# Mutational analysis of a minibinder against a Flavobacterium DUF4890 protein

The target is a DUF4890 domain-containing protein from *Flavobacterium*. Its largely helical binding site comprises a hydrophobic N-terminal stretch, a central region of mixed character, and a C-terminal stretch rich in lysine and arginine.

Target sequence: MRKLILAFALVMTTLTFAQERNQQREKLTAEQKTELQVKQMTLDLDLNEKQQKEVKTLLLEQTKKREAKTEALKAKREKGEKLTADEKYEMKNEQLDNRIEMKSKMKKILTPAQLEKWESKAENRKEKMQEKQTKREVRKQVKERKSN

The starting minibinder has 84 residues and four helices: SEMSADELEYIIFYIIEYAQDNLSDEKTDALNNAFDEYDDEVEESDPDDEEELEALEKLLEEILSYLDESDAEDAIEYALQFID

Co-folded model of the target and the binder:
Amino acid sequence: MRKLILAFALVMTTLTFAQERNQQREKLTAEQKTELQVKQMTLDLDLNEKQQKEVKTLLLEQTKKREAKTEALKAKREKGEKLTADEKYEMKNEQLDNRIEMKSKMKKILTPAQLEKWESKAENRKEKMQEKQTKREVRKQVKERKSN
Amino acid sequence: SEMSADELEYIIFYIIEYAQDNLSDEKTDALNNAFDEYDDEVEESDPDDEEELEALEKLLEEILSYLDESDAEDAIEYALQFID
């Protein structure tokens, strides 16, 4: 519990400094965030007007789900509670289920070419992230051997 | 009482994971580029634990600077669930 309080204090203090550098960052509504995301996807994938509307509906739904989850986690943290190991697993499982559903719905909206562009970028990022984690783990093991 | 470099690194990885899964490509790319620059510098300089922690704190500030406040708060609440 004290570790969580310390981590929260550190990251929130850091967020304050980061927002001062960006000057006047404001909290965007779910609709505003969704509209920006749809415009970026339109530029990246050349979405037509029908596709834009369908993607907007899907992304807005997802944004509202994320905001509700954030409020639930915040309330639990404010009560001094943490997720159990089983609850953490269920959160990761739900996250994967949401991504599977997202992919299924996008497949119905996007053309095959648009879908491939959308999917390949996500796959590349996951591969690079795994490589970063592996590289860091190897570096830590080498450092520990030198200390011993 | 203070955060270890390992703990802060995991928080940062979870923030980046959140962005990959939930935020725009543009924001996610900015976060990944910032991490890559940090990782290159750490590999070259081979810092001690205190130096690495300071570099990770600067990295955290930089990645949060690319997110609007609500996205940053969402990512932070997500990442905090994985602190033991």
């Amino acid at each position: 519990m004290r570790k969580l309080i310390l981590a929260f204090a550190l990251v929130m203090t850091t967020l304050t400094f980061a927002q001062e550098r960006n000057q006047q960052r404001e909290k965007l509504t779910a609709e505003q965030k969704t509209e920006l995301q749809v415009k970026q996807m339109t530029l990246d994938l050349d979405l037509n007007e029908k596709q834009q509307k369908e993607v907007k509906t899907l992304l807005l739904e997802q944004t509202k789900k994320r905001e509700a989850k954030t409020e639930a986690l915040k309330a639990k943290r404010e009560k001094g509670e943490k997720l159990t190991a089983d609850e953490k697993y269920e959160m990761k499982n739900e996250q994967l289920d949401n991504r599977i559903e997202m992919k299924s719905k996008m497949k119905k909206i996007l053309t095959p070419a648009q879908l491939e562009k959308w999917e390949s970028k996500a796959e590349n990022r996951k591969e690079k992230m795994q490589e970063k984690q592996t590289k860091r783990e190897v570096r830590k093991q080498v450092k520990e051997r030198k200390s011993n | 009482s203070e955060m270890s470099a390992d703990e802060l690194e995991y928080i940062i990885f979870y923030i980046i994971e959140y962005a990959q899964d939930n935020l725009s490509d543009e924001k996610t790319d900015a976060l990944n580029n910032a991490f890559d620059e940090y990782d290159d510098e750490v590999e070259e300089s081979d810092p001690d634990d205190e130096e690495e922690l300071e570099a990770l704190e600067k990295l955290l500030e930089e990645i949060l600077s690319y997110l609007d406040e609500s996205d940053a708060e969402d990512a932070i609440e997500y990442a905090l669930q994985f602190i033991d």

All structures and effects on binding come from computational prediction, not measurement. Each candidate is made from, and compared with, the best design so far, called the parent sequence. Residues belong to the binder unless identified as the target's.

## Helices 2 and 4

The first candidate, with serine in place of Asp25 and proline in place of Glu73, is predicted to bind far more weakly. Salt bridges to target Lys121 and Arg125 give way to a hydrogen bond with target Asp44. Glu73 makes little contact, but proline may distort helix 4.

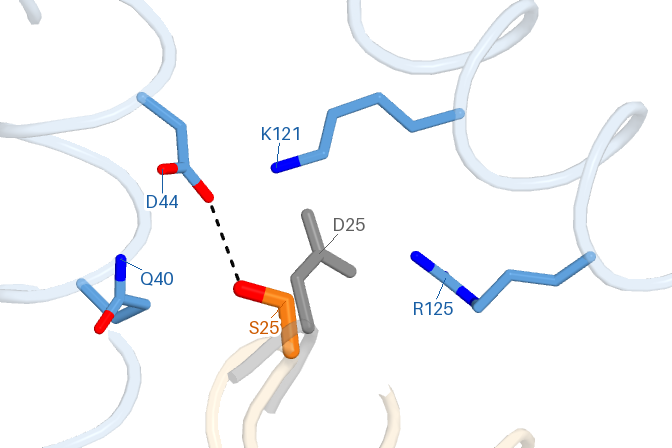
Serine (orange) in place of Asp25 (gray), with target Asp44, Lys121 and Arg125 (blue). The close-ups each come from a single predicted structure, whose polar contacts are dashed; the text follows the consensus of the predictions, so the two can differ.

Combining proline in place of Asp25, asparagine in place of Asp29, glycine in place of Glu52 and phenylalanine in place of Asp74 is expected to reduce affinity greatly. Salt bridges to target Lys121, Arg125, Arg136 and Lys143 are lost, and Phe74 lies against target Thr70 without aspartate's hydrogen bond. Proline and glycine may also destabilize their helices.

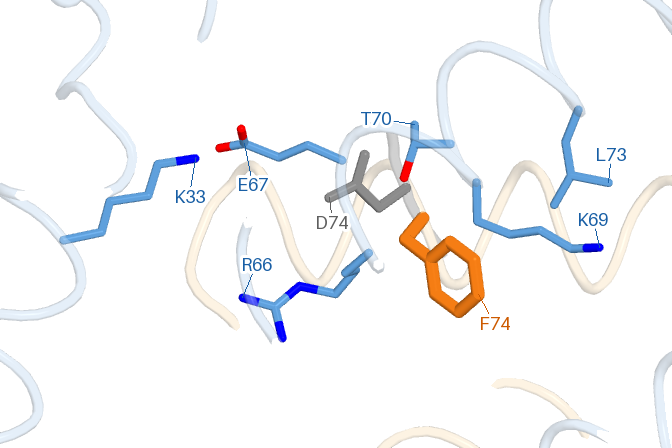
Phenylalanine in place of Asp74, near target Arg66, Lys69 and Thr70.

With aspartate in place of Ser70 and valine in place of Gln81, predicted binding is stronger, and both mutations are kept. Position 70 trades a hydrogen bond to target Lys33 for a salt bridge to target Lys27. Valine plausibly suits target Leu73 and Met91 better than polar glutamine does, although either mutation could be responsible.

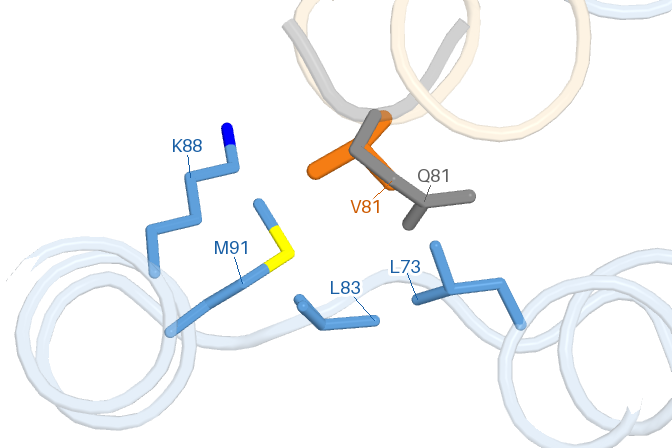
Valine in place of Gln81, among target Leu73, Lys88 and Met91.

Alanine in place of Ser24 and methionine in place of Asp46 leave predicted binding about the same, so the parent sequence stands. Both lie in loops: alanine keeps the contact with target Gln37, while neither residue at position 46 has a stable partner.

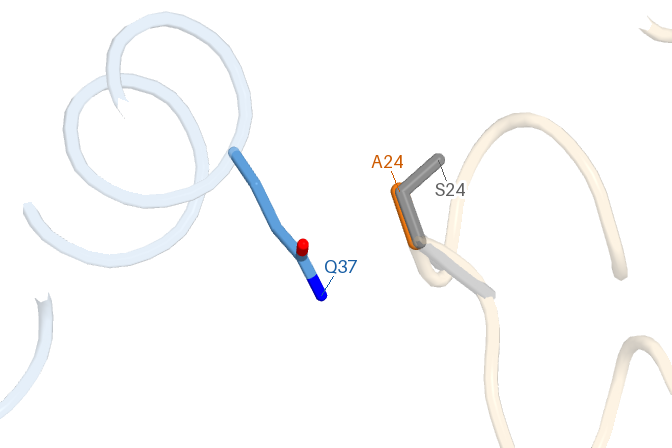
Alanine in place of Ser24, beside target Gln37.

A candidate carrying asparagine in place of Asp21 and lysine in place of Leu80 is predicted to bind worse. Leu80 rests against target Leu4, Ala7 and Phe8, whereas lysine retains only Phe8, suggesting that charge fits this hydrophobic patch poorly. Position 21 also loses its salt bridge to target Arg99.

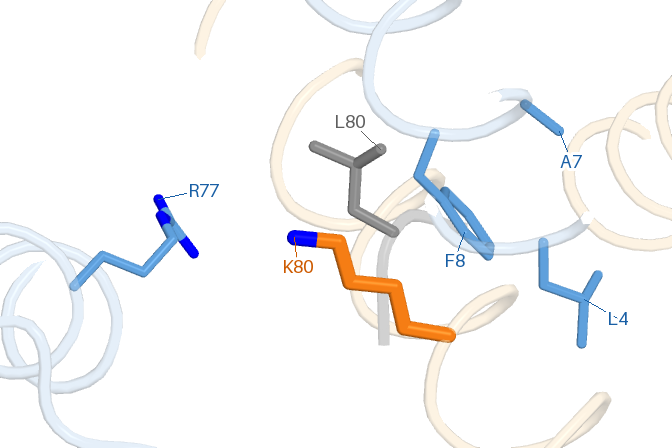
Lysine in place of Leu80, with target Leu4, Ala7 and Phe8.

Leucine in place of Asn32, tryptophan in place of Tyr38 and methionine in place of Phe82 together weaken predicted binding. Leu32 and Trp38 reach target Arg125 and Arg136, respectively, but position 32 loses its hydrogen bond to target Lys132. Methionine also lacks the phenyl ring's contact with target Met91, a possible cause.

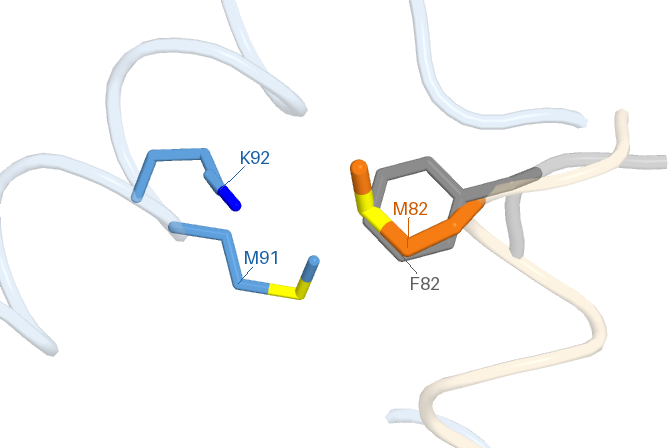
Methionine in place of Phe82, beside target Met91 and Lys92.

## Helix 1 and the charged surfaces

With leucine in place of Glu7, arginine in place of Glu17, phenylalanine in place of Asn22 and glutamate in place of Ser24, the binder is predicted to bind far worse. The salt bridge to target Lys3 disappears, and Arg17 approaches the similarly charged target Arg99. The binder shifts on the target, obscuring individual effects.

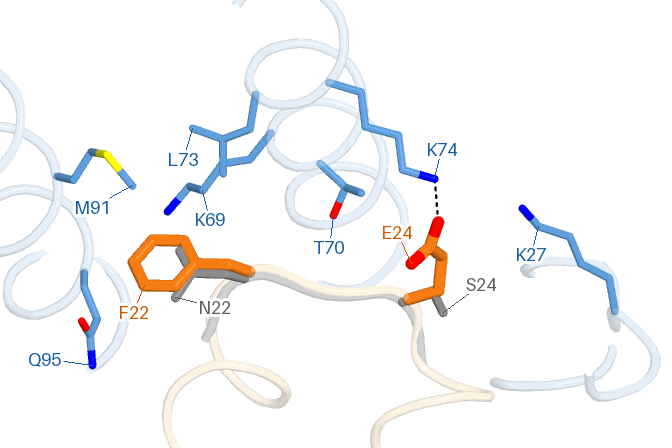
Phenylalanine in place of Asn22 and glutamate in place of Ser24, near target Lys69, Lys74 and Met91, with the old binder superimposed on the new pose.

Glutamine in place of Phe13, glutamate in place of Asp36, arginine in place of Tyr38 and glycine in place of Ala72 are expected to reduce affinity sharply. Glutamine gives up the ring's packing against target Met129, Lys132 and Gln133. Position 36 loses its salt bridge to that lysine, and glycine scarcely reaches target Leu15, so several losses may accumulate.

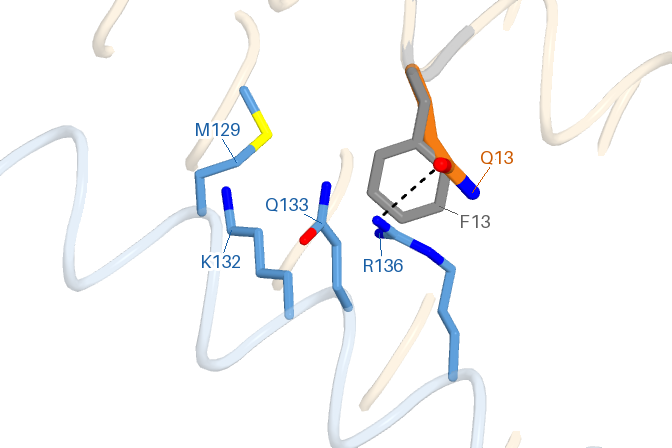
Glutamine in place of Phe13, with target Met129, Lys132, Gln133 and Arg136.

With glutamate in place of Asp21, tyrosine in place of Asp40 and histidine in place of Asp46, predicted binding is essentially unchanged, and none is retained. Glutamate preserves the salt bridge to target Arg99, while the other two form no lasting contacts.

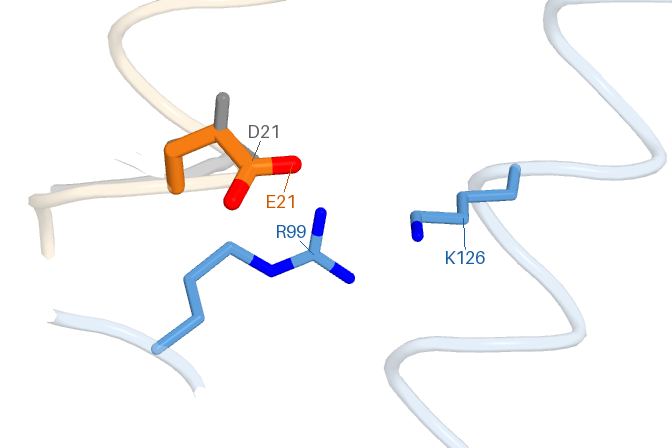
Glutamate in place of Asp21, near target Arg99 and Lys126.

The candidate with isoleucine in place of Met3 and leucine in place of Glu77 is predicted to bind much more weakly. Isoleucine still meets target Ala7 and Leu10, and leucine touches target Arg77 but cannot pair with its charge. The missing salt bridge may contribute, as may the separation of Ile83 from target Lys3 and Ala7.

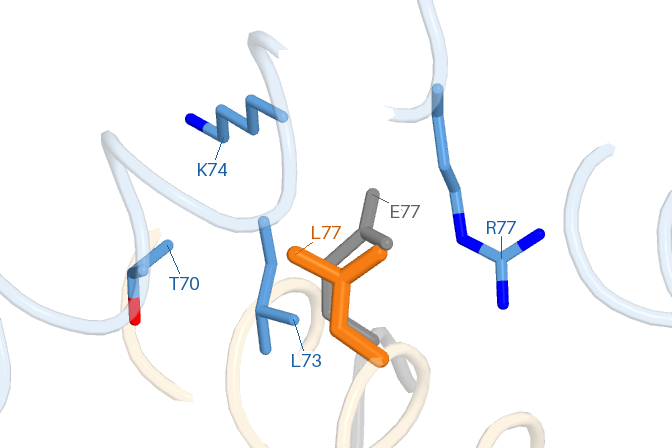
Leucine in place of Glu77, with target Leu73, Lys74 and Arg77.

Tyrosine in place of Asp39 and serine in place of Leu60 are expected to reduce affinity. Tyrosine substitutes packing for salt bridges to target Lys135 and Arg139. On helix 3, the small, polar serine loses leucine's contacts with target Val11 and Thr14, probably loosening the hydrophobic interface.

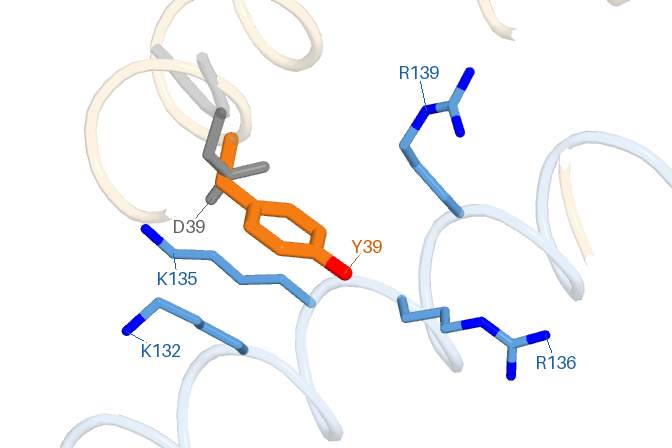
Tyrosine in place of Asp39, among target Lys132, Lys135, Arg136 and Arg139.

A candidate with aspartate in place of Tyr10, methionine in place of Gln20, asparagine in place of Asp21 and leucine in place of Asn32 is predicted to bind more tightly and becomes the parent sequence. Asp10 forms a salt bridge to target Arg136, where tyrosine had no stable partner. Met20 extends packing from target Arg125 to Lys126 and Met129, and Leu32 lies along target Arg125, Lys128 and Lys132, whose aliphatic stems can accommodate nonpolar neighbors.

Asn21 and Leu32 each appeared earlier in a candidate with weaker predicted binding. Those losses therefore probably reflect the accompanying mutations or the particular combination.

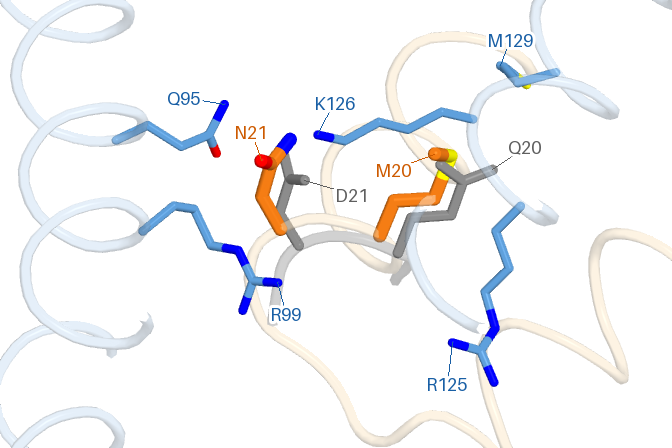
Methionine in place of Gln20 and asparagine in place of Asp21, with target Gln95, Arg99, Arg125, Lys126 and Met129.

## The C-terminal end of helix 4

Glutamate in place of Asp29, tyrosine in place of Phe35, lysine in place of Glu43 and isoleucine in place of Phe82 give weaker predicted binding. Glu29 and Tyr35 find polar partners, but the charge reversal removes a salt bridge to target Lys135. Isoleucine keeps target Met91 while losing Lys88 and Lys92, again suggesting that the ring covers this surface better.

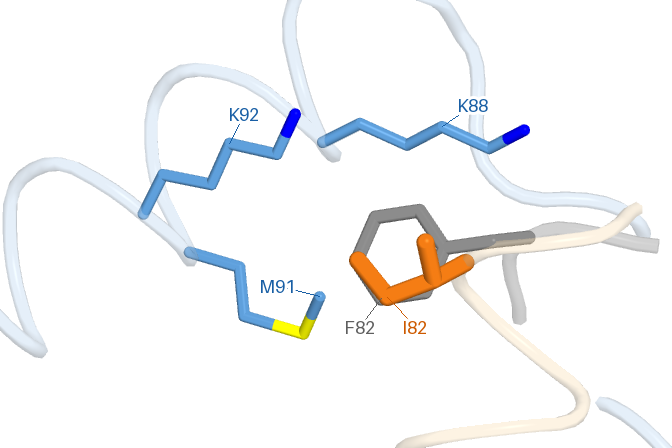
Isoleucine in place of Phe82, with target Lys88, Met91 and Lys92.

With isoleucine in place of Leu67 and methionine in place of Leu80, expected affinity hardly changes, and the parent sequence stays. Ile67 gains a backbone hydrogen bond to target Gln19. Unlike lysine, methionine maintains contact with target Leu4, Ala7 and Phe8, consistent with a preference for hydrophobicity at position 80.

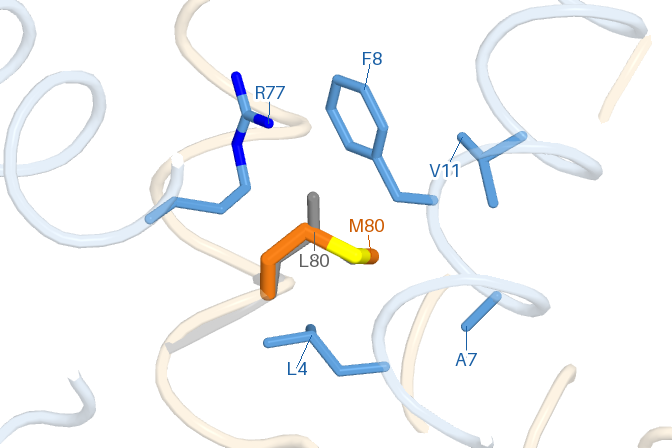
Methionine in place of Leu80, near target Leu4, Ala7, Phe8 and Arg77.

## The target's terminal stretches

Glycine in place of Asp25, phenylalanine in place of Tyr38 and asparagine in place of Asp39 are expected to enhance affinity, and all are carried forward. Phe38 settles against target Arg139, which tyrosine only grazed, and Glu52 gains a salt bridge to that arginine. Glycine removes a charge near target Asp44. These changes may outweigh the salt bridges lost at positions 25 and 39, so neither aspartate appears indispensable.

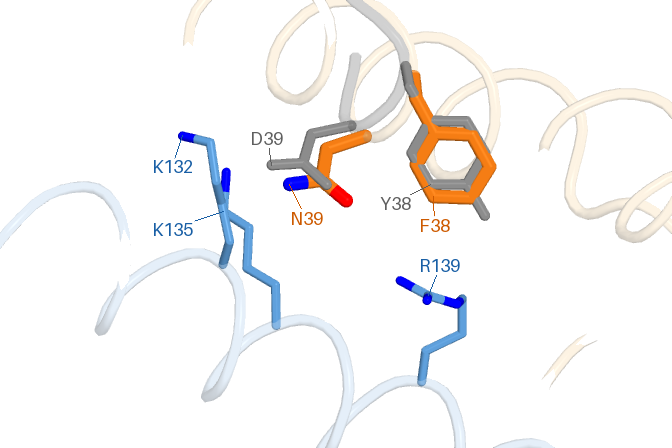
Asparagine in place of Asp39 and phenylalanine in place of Tyr38, with target Lys132, Lys135 and Arg139.

A candidate with aspartate in place of Glu61 and valine in place of Ile83 is predicted to bind about equally well and is not adopted. Aspartate exchanges contacts with target Phe17 and Ala18 for a salt bridge to target Arg21, while valine still meets target Lys3 and Ala7.

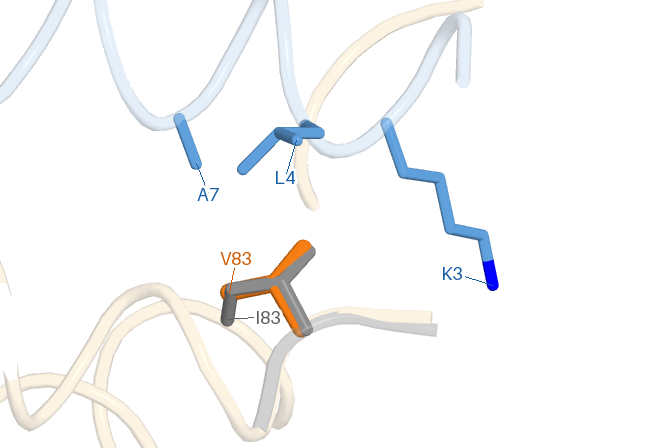
Valine in place of Ile83, beside target Lys3, Leu4 and Ala7.

With alanine in place of Glu2, arginine in place of Phe13 and glutamine in place of Glu26, predicted binding is weaker. Position 2 has no stable partner either way, and Gln26 loosens its contact with target Gln40. Arginine is the likeliest cause, since it loses packing against target Lys132 and Arg136 and brings positive charge near target Lys140.

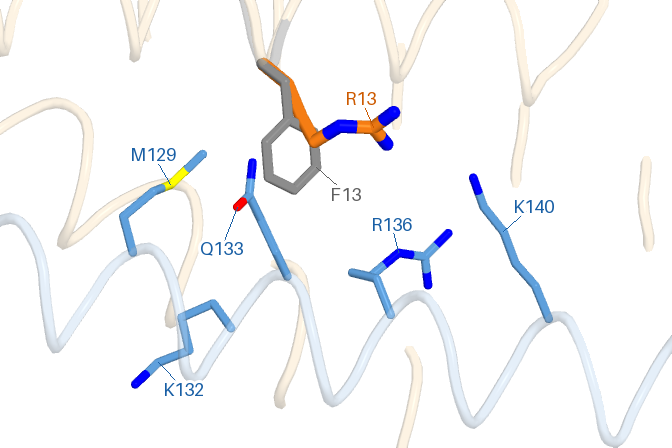
Arginine in place of Phe13, with target Met129, Lys132, Arg136 and Lys140.

## The interface as a whole

The best design carries Asp10, Met20, Asn21, Gly25, Leu32, Phe38, Asn39, Asp70 and Val81, and is predicted to bind far more tightly than the starting minibinder.

Its sequence: SEMSADELEDIIFYIIEYAMNNLSGEKTDALLNAFDEFNDEVEESDPDDEEELEALEKLLEEILSYLDEDDAEDAIEYALVFID

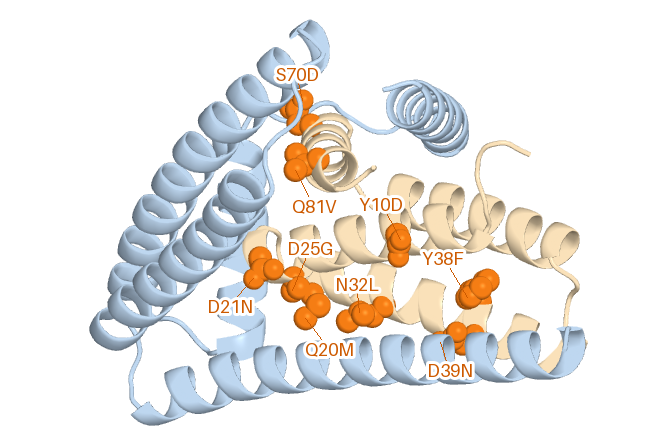
The final complex, with the target pale blue, the binder pale orange and mutated side chains as orange spheres.

The predictions favor nonpolar side chains at positions 60 and 80 against the target's N-terminal stretch. Against its central region they favor Val81, aromatic Phe82 and acidic Glu77. Its basic C-terminal stretch appears to reward both charge and packing: acids at positions 10, 43 and 52 supply salt bridges, while Phe13, Met20, Leu32 and Phe38 lie against its long side chains.

The predictions disfavor candidates that put polar residues at the hydrophobic anchors, add positive charge facing basic surfaces, or introduce proline into helices. Because every candidate combines mutations, these preferences for individual positions remain inferences.